Designing a minibinder against a MarR family regulator

The target, a MarR family winged helix-turn-helix transcriptional regulator from Nocardioides: MTTARYVHECEPSRCPCDDASCTLSRYVRDASDLDITAMAVVSQVHRAAHALRCHLERTVLTPHGLTWTGWVVLWVLWVWGETESRVVAAEAGLSKATLTGVQHTLIGRGLVQRRVHPEDRRRVLLSSTEDGRRLTKQLLPELNAAEAWLTDGMDDPRQRELARGLRTLVKRAEQG

The starting binder: KRKYKVSFEILRMLAVALYALLNSDSDDEDEWERFKDEIIEMVDNGESEESILEAIEEFIKKQ

Predicted structure:
Amino acid sequence: MTTARYVHECEPSRCPCDDASCTLSRYVRDASDLDITAMAVVSQVHRAAHALRCHLERTVLTPHGLTWTGWVVLWVLWVWGETESRVVAAEAGLSKATLTGVQHTLIGRGLVQRRVHPEDRRRVLLSSTEDGRRLTKQLLPELNAAEAWLTDGMDDPRQRELARGLRTLVKRAEQG
Amino acid sequence: KRKYKVSFEILRMLAVALYALLNSDSDDEDEWERFKDEIIEMVDNGESEESILEAIEEFIKKQ
């Protein structure tokens, strides 16, 4: 299998393209009915998502004793305030089991507190403590600085175009 | 009642908006709660993600 090291975008209205990557893409499609440009986009999104999350967790969150999921819970509570645990799980994209483990860790660190809903004892409410809110506010600019470092190789127009393209993919996938 | 789930991008931009508010010179403690209610209403009314993100951006610019 020929390796696609680079994907070149040809102009939509014509394609007398001299780029070897574009020529390879057309050749592979003709020979095998594969779209290696689309393949590269989807696979690189998957790889980028993993690499970026791992980088941010390792360089910013871990020094503060946080996992990514712990950060997401703090973030949800910071934005919404006191929130029912099942809603926190939904907003954070976590299973109930995962949230249970994460909240125990965050409560043990004095960053989150829980109480039973005053009108229904089966419902649990989560909220950030003063320490939790302070840590969340501290970490936002630190994460943003790391995000800026990660994206420094792209100028502002390219970053905006990439973000737009990613939103397009997400919308398309959610139409299912 | 239960808060509606929003997309991750909306949640991220709401966090930025709150950060901007807390670093502003404003003492209006209720401003954030009113803005959250506005966003929830936009979600409930089926407004597009683009419209919601634009409202958040305008909120940030005012801070």
């Amino acid at each position: 299998m020929t390796t696609a090291r680079y994907v070149h975008e040809c102009e939509p209205s014509r394609c007398p393209c001299d780029d070897a990557s574009c020529t390879l893409s057309r050749y592979v499609r003709d020979a095998s009915d594969l779209d290696i440009t689309a393949m590269a986009v989807v696979s690189q999104v998957h790889r980028a998502a993993h690499a970026l999350r791992c980088h941010l967790e390792r360089t910013v969150l871990t020094p503060h004793g946080l996992t990514w999921t712990g950060w997401v819970v703090l973030w949800v509570l910071w934005v919404w305030g006191e929130t029912e645990s099942r809603v926190v799980a939904a907003e954070a994209g976590l299973s109930k089991a995962t949230l249970t483990g994460v909240q125990h860790t965050l409560i043990g660190r004095g960053l989150v507190q829980r109480r039973v809903h005053p009108e229904d004892r089966r419902r649990v409410l989560l909220s950030s403590t003063e320490d939790g809110r302070r840590l969340t506010k501290q970490l936002l600019p630190e994460l943003n600085a790391a995000e800026a470092w990660l994206t420094d190789g792209m100028d502002d127009p390219r970053q905006r175009e990439l973000a737009r393209g990613l939103r397009t993919l997400v919308k398309r996938a959610e139409q299912g | 009642k239960r808060k509606y789930k929003v997309s991750f991008e909306i949640l991220r931009m709401l966090a930025v908006a709150l950060y901007a508010l807390l670093n502003s010179d404003s003492d209006d403690e209720d401003e954030w709660e009113r803005f959250k209610d506005e966003i929830i209403e936009m979600v409930d009314n089926g407004e597009s993600e683009e419209s919601i993100l634009e409202a958040i951006e305008e909120f940030i610019k005012k801070q």

The site is mostly helical, with target tryptophans W71, W75, W78 and W80, aliphatic V79 and L140, and charged E91, K137, E147, R167 and K171. The binder has 63 residues, so any higher number belongs to the target, and every substitution is in the binder. All structures and outcomes here are computed, not measured in an assay.

What happens if the first helix takes F8→T and R12→I? Predicted affinity decreases sharply. Both original side chains lay against target W75, and the variant has no reliable pose. Shorter replacements may leave that ring uncovered.

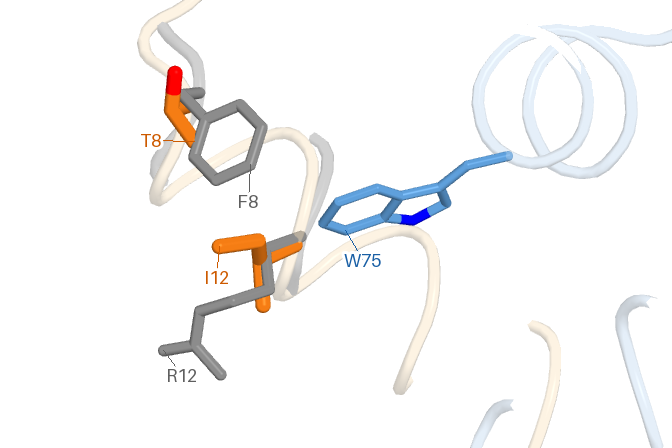
F8→T and R12→I near W75, with the variant overlaid on the earlier pose, old side chains gray, new ones orange and target residues blue. In every panel, a dashed line is a polar contact in that particular model; a bond that most other predictions lack is treated as absent in the text.

How do V6→I, L11→Q, K36→L and E50→A fare together? They are predicted to destabilize the complex greatly. Polar Q11 trades leucine's packing on V79 and W80 for W75 and a hydrogen bond to E91. I6 and L36 still touch W80, but the hydrogen bonds at those positions vanish, as does E50's salt bridge to K171. No single loss can be blamed.

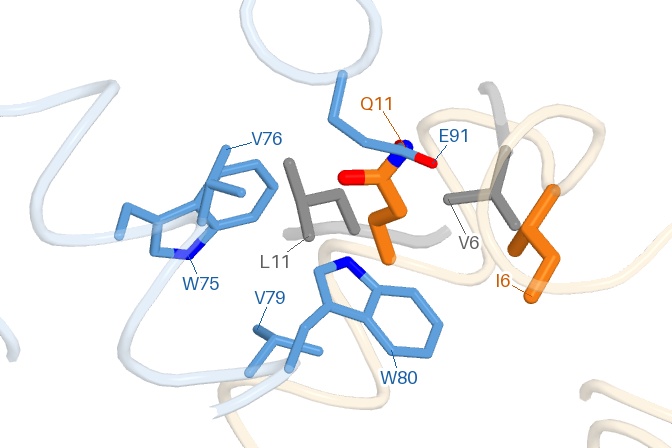
L11→Q and V6→I with target W75, V76, V79, W80 and E91.

What about K5→P, in the opening loop? Predicted affinity increases, and this becomes the working design. Proline keeps lysine's packing on A90 and E91 but loses its backbone hydrogen bond to E91. The contacts don't explain the gain, though proline may stiffen the loop usefully.

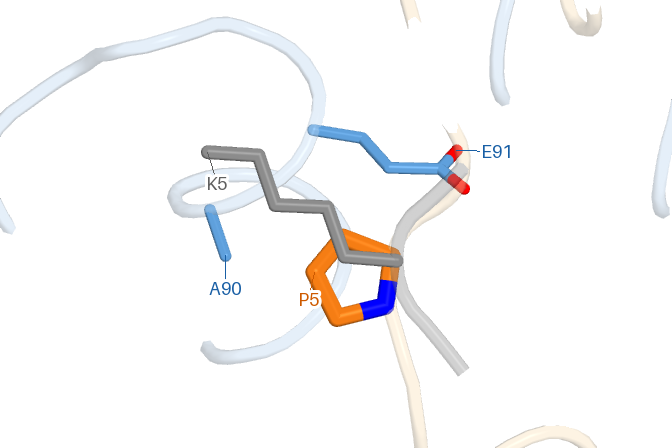
K5→P beside target A90 and E91.

Where do L11→G and R12→Y, neighbors in the first helix, take us? The pair is predicted to stabilize the complex, and both join the working design. Glycine gives up most of leucine's packing, only grazing W75 and V79. Where arginine touched W75 alone, tyrosine also reaches W71 and L140, and F8 gains V72. An aromatic ring plausibly suits this hydrophobic patch, but the two substitutions share the result.

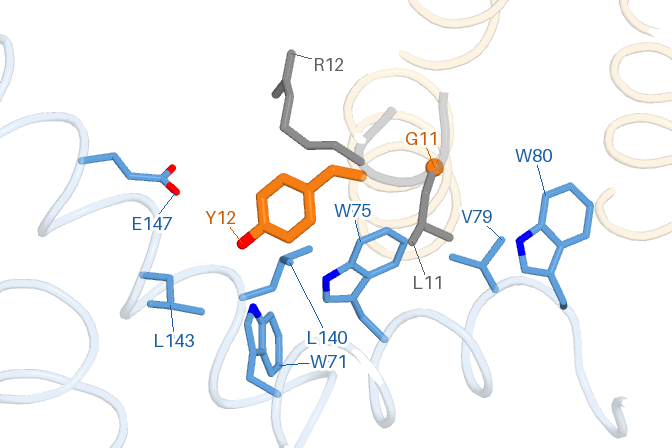
R12→Y and L11→G with target W71, W75, V79, W80 and L140.

What does A15→L do in the middle of that helix? Predicted affinity decreases. Alanine touched only W78, while leucine adds W71, W75, V79 and L140. However, Y12 loses W71, P5 loses A90 and L22 loses K137, so in this setting the added bulk may displace other contacts.

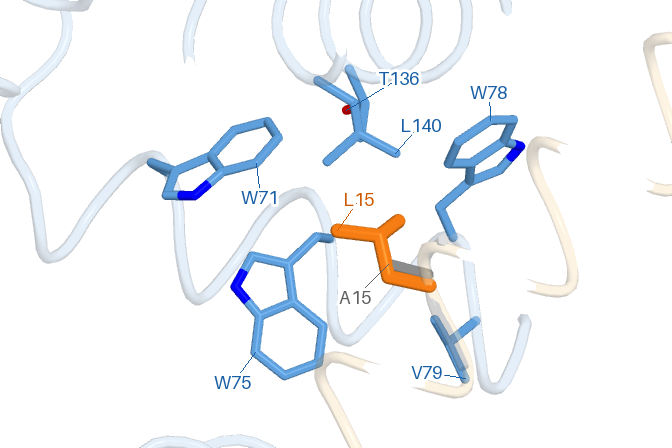
A15→L among target W71, W75, W78, V79 and L140.

And P5→W with G11→F? The complex is predicted to be far less stable. F11 fills the space beside W75, V79 and W80, but the binder shifts. W5 only brushes E91, and R2 loses both W80 and its salt bridge to E91. The new rings may be too large for the earlier pose.

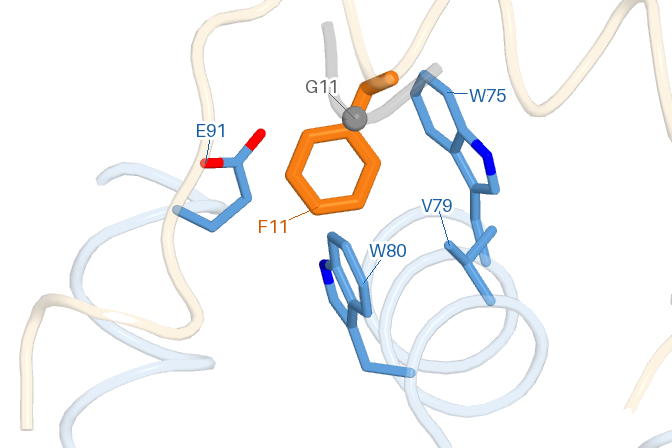
G11→F with target W75, V79, W80 and E91.

Suppose we combine R2→F, P5→L, G11→S and L18→F? There is a large decrease in predicted affinity. S11 meets W75 and F18 stays on W78, but L5 scarcely reaches E91, and F2 keeps neither arginine's W80 packing nor its salt bridge. A loosened opening loop is one possible cause, alongside Y12's loss of W71 and L140.

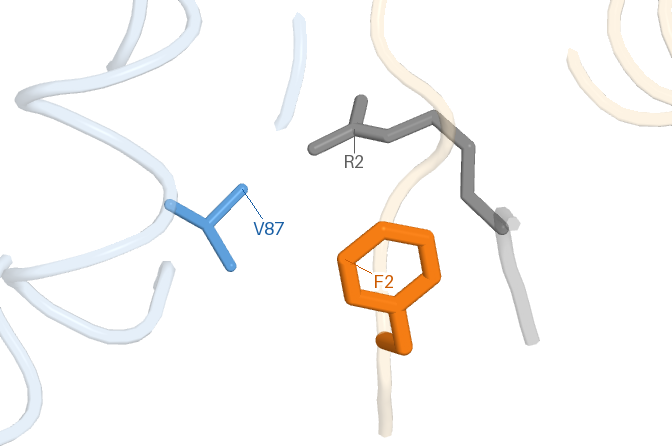
R2→F with target V87, the old binder overlaid on the new pose.

What comes of Y12→V alone? It is predicted to destabilize the complex severely. Valine retains W75 but loses W71 and L140, and nearby packing by F8 and A15 goes too. This isolates position 12, and suggests that tyrosine's reach matters beyond simple hydrophobicity.

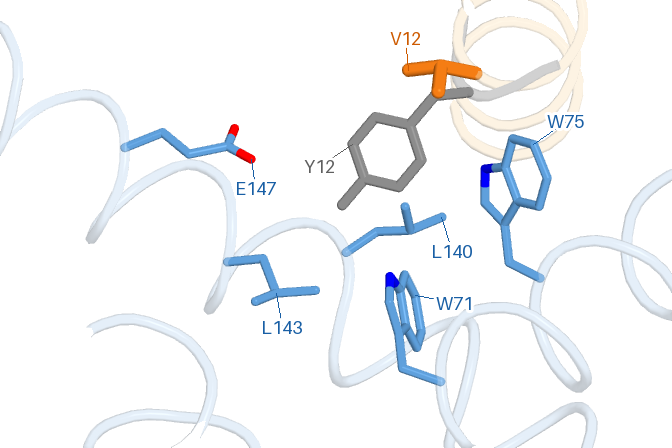
Y12→V with target W71, W75, L140, L143 and E147.

How does the first helix respond to E9→R with A15→L? Predicted affinity falls steeply. E9 formed a salt bridge with R167 and A15 touched W78, but the variant cannot be placed with confidence. Arginine facing arginine could be repulsive, adding to the cost that leucine showed alone.

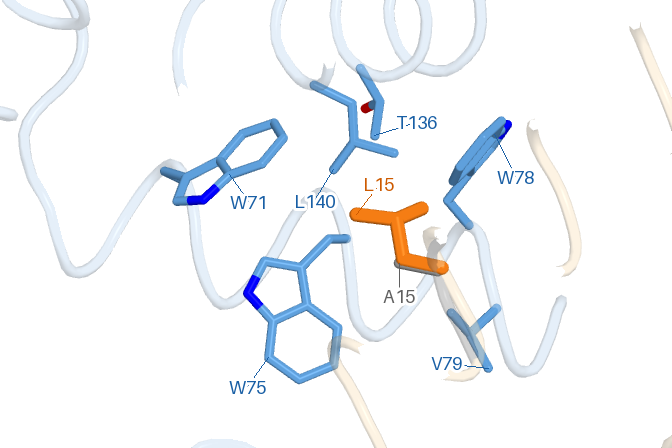
A15→L near target W71, W75, W78, V79 and L140, with the variant overlaid on the earlier pose.

What if the only change is E9→T? Predicted affinity is essentially unchanged, and the working design keeps E9. The salt bridge disappears, along with some packing by Y12, A15 and L22. Meanwhile, Y12 hydrogen-bonds to E147, A15's backbone bonds to W78, and E49 meets R167, which may compensate.

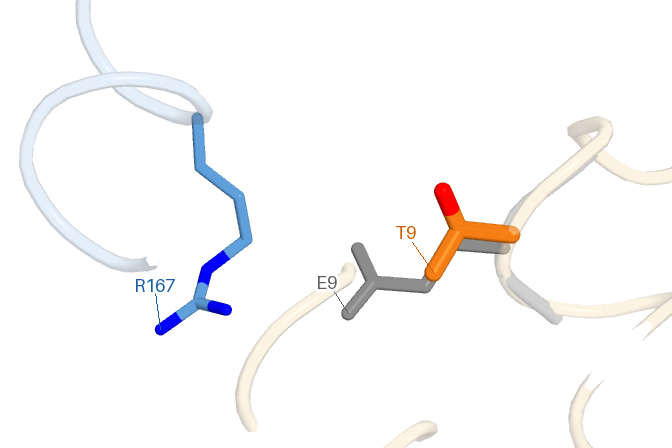
E9→T beside target R167.

Now what of E9→T together with L18→Q, farther along the helix? This variant is predicted to destabilize the complex. The other contacts change just as with E9→T alone, which points to glutamine. It still lies on W78 and adds hydrogen bonds to that residue, but these may not repay the cost of removing water from a polar amide.

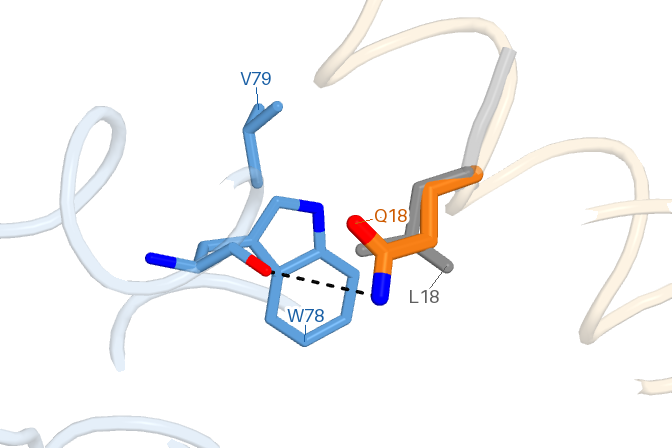
L18→Q with target W78 and V79.

What follows from V6→I and A15→F? A large decrease in affinity is predicted. I6 sits on W80 as valine did. F15 extends beyond W78 to W71, W75, V79, T136 and L140, while Y12 loses W71 and L140. The two rings may be competing for one patch, although the isoleucine could contribute.

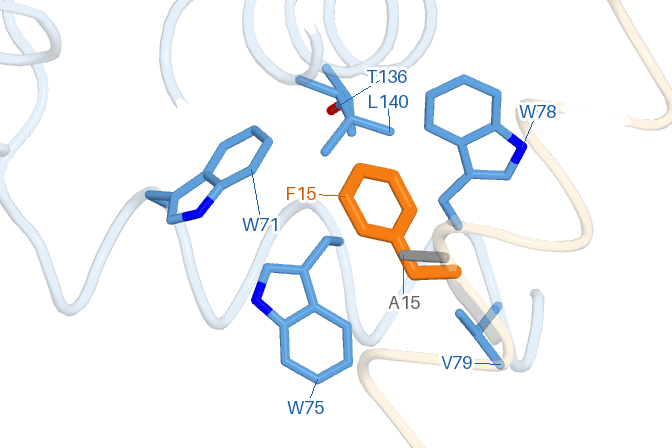
A15→F among target W71, W75, W78, V79, T136 and L140.

How about L14→M in the first helix and K36→I in the second? Predicted affinity decreases. Methionine keeps leucine's contacts with V79 and W80. Isoleucine stays on W80 but cannot supply lysine's hydrogen bond to the V79 backbone, and Y12 loses its packing. Either substitution could be responsible.

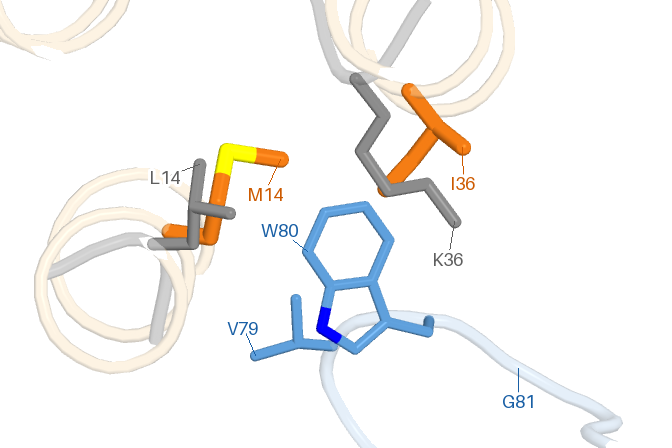
L14→M and K36→I with target V79, W80 and G81.

Where does pairing V6→T with Y12→K lead? It is predicted to leave the complex much less stable. The more polar threonine comes away from W80, and lysine merely grazes W75 where tyrosine spanned W71, W75 and L140. R2's salt bridge also goes. The result fits the apparent need for a broad ring at position 12, without isolating it.

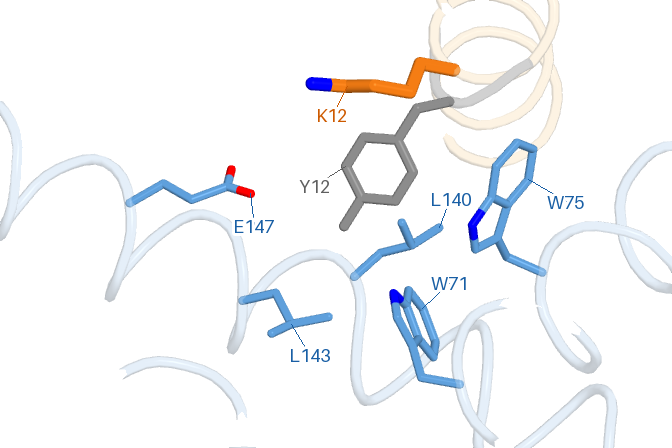
Y12→K with target W71, W75, L140, L143 and E147.

What happens when A15→L, V16→A and L22→A in the first helix accompany S48→E in a loop? Predicted affinity increases, and all four enter the working design. L15 again spreads from W78 to W71, W75, V79 and L140. A16 grazes L140 as valine did, while A22 keeps W78 and K137. E48 forms a salt bridge with K171, where serine had no lasting contact.

Elsewhere, Y12 loses W71 but hydrogen-bonds to E147, L18 gains V79, and N23 bonds to K137. Since A15→L was unfavorable alone, its context matters. The alanines may let the helix settle around the leucine, or the salt bridge may outweigh its cost.

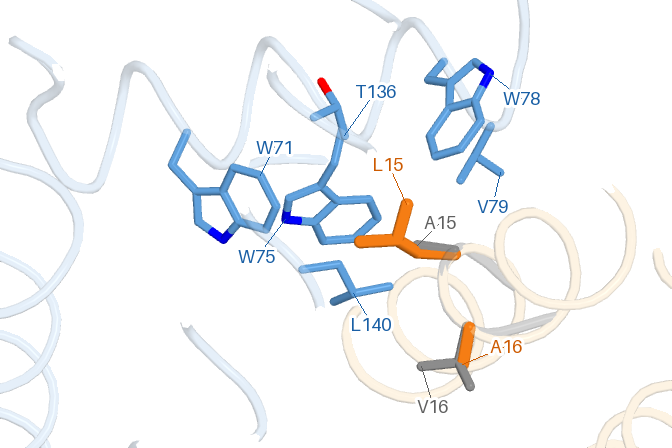
A15→L and V16→A with target W71, W75, W78, V79, T136 and L140.

What does K36→H do in the second helix? It is predicted to destabilize the complex, so lysine stays. Histidine still rests on W80, but the hydrogen bonds from position 36 and W32 to the V79 backbone both disappear. Lysine's long, amine-tipped chain seems able to cover the ring and reach the backbone at once.

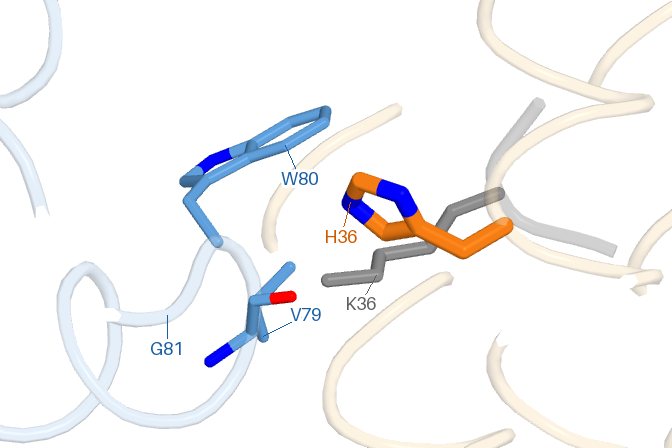
K36→H with target V79, W80 and G81.

The best design carries K5→P, L11→G, R12→Y, A15→L, V16→A, L22→A and S48→E, and its predicted affinity is far above that of the start: KRKYPVSFEIGYMLLAALYALANSDSDDEDEWERFKDEIIEMVDNGEEEESILEAIEEFIKKQ

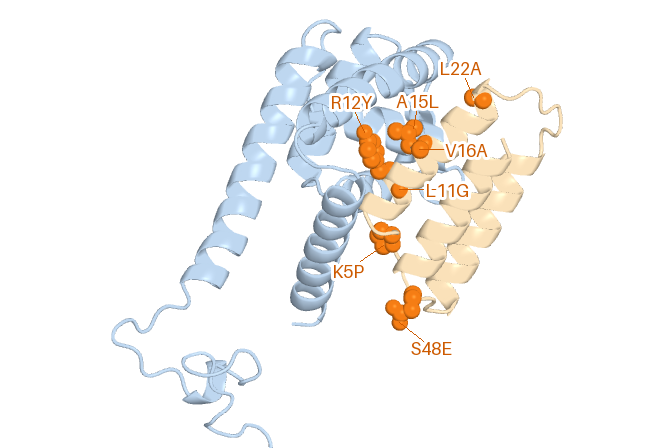
The final complex, with the target pale blue, the binder pale orange and side chains that differ from the start as orange spheres.

So what does this target want? The predictions favor a hydrophobic helix face across its tryptophans, with aromatic F8 and Y12 on W75, and leucines at 14, 15 and 18 over the W78–W80 stretch. Position 12 has the clearest case, with tyrosine also reaching L140 and E147. Y19 covers K137, L140 and P141, though it was never varied. Leucine at 15 is favored only in company, here with A16, A22 and E48, and glycine at 11 was likewise tested only in combination.

Around that core, the predictions favor proline at 5, lysine at 36 bonding to the V79 backbone alongside W32, and complementary charges, with R2 facing E91 and E48 facing K171. E9's salt bridge appears dispensable. They disfavor valine at 12, glutamine at 18, histidine at 36 and, less certainly, phenylalanine at 11 or 15 and arginine opposite R167. Extra contacts at one position are not enough to raise predicted affinity when neighboring residues lose theirs.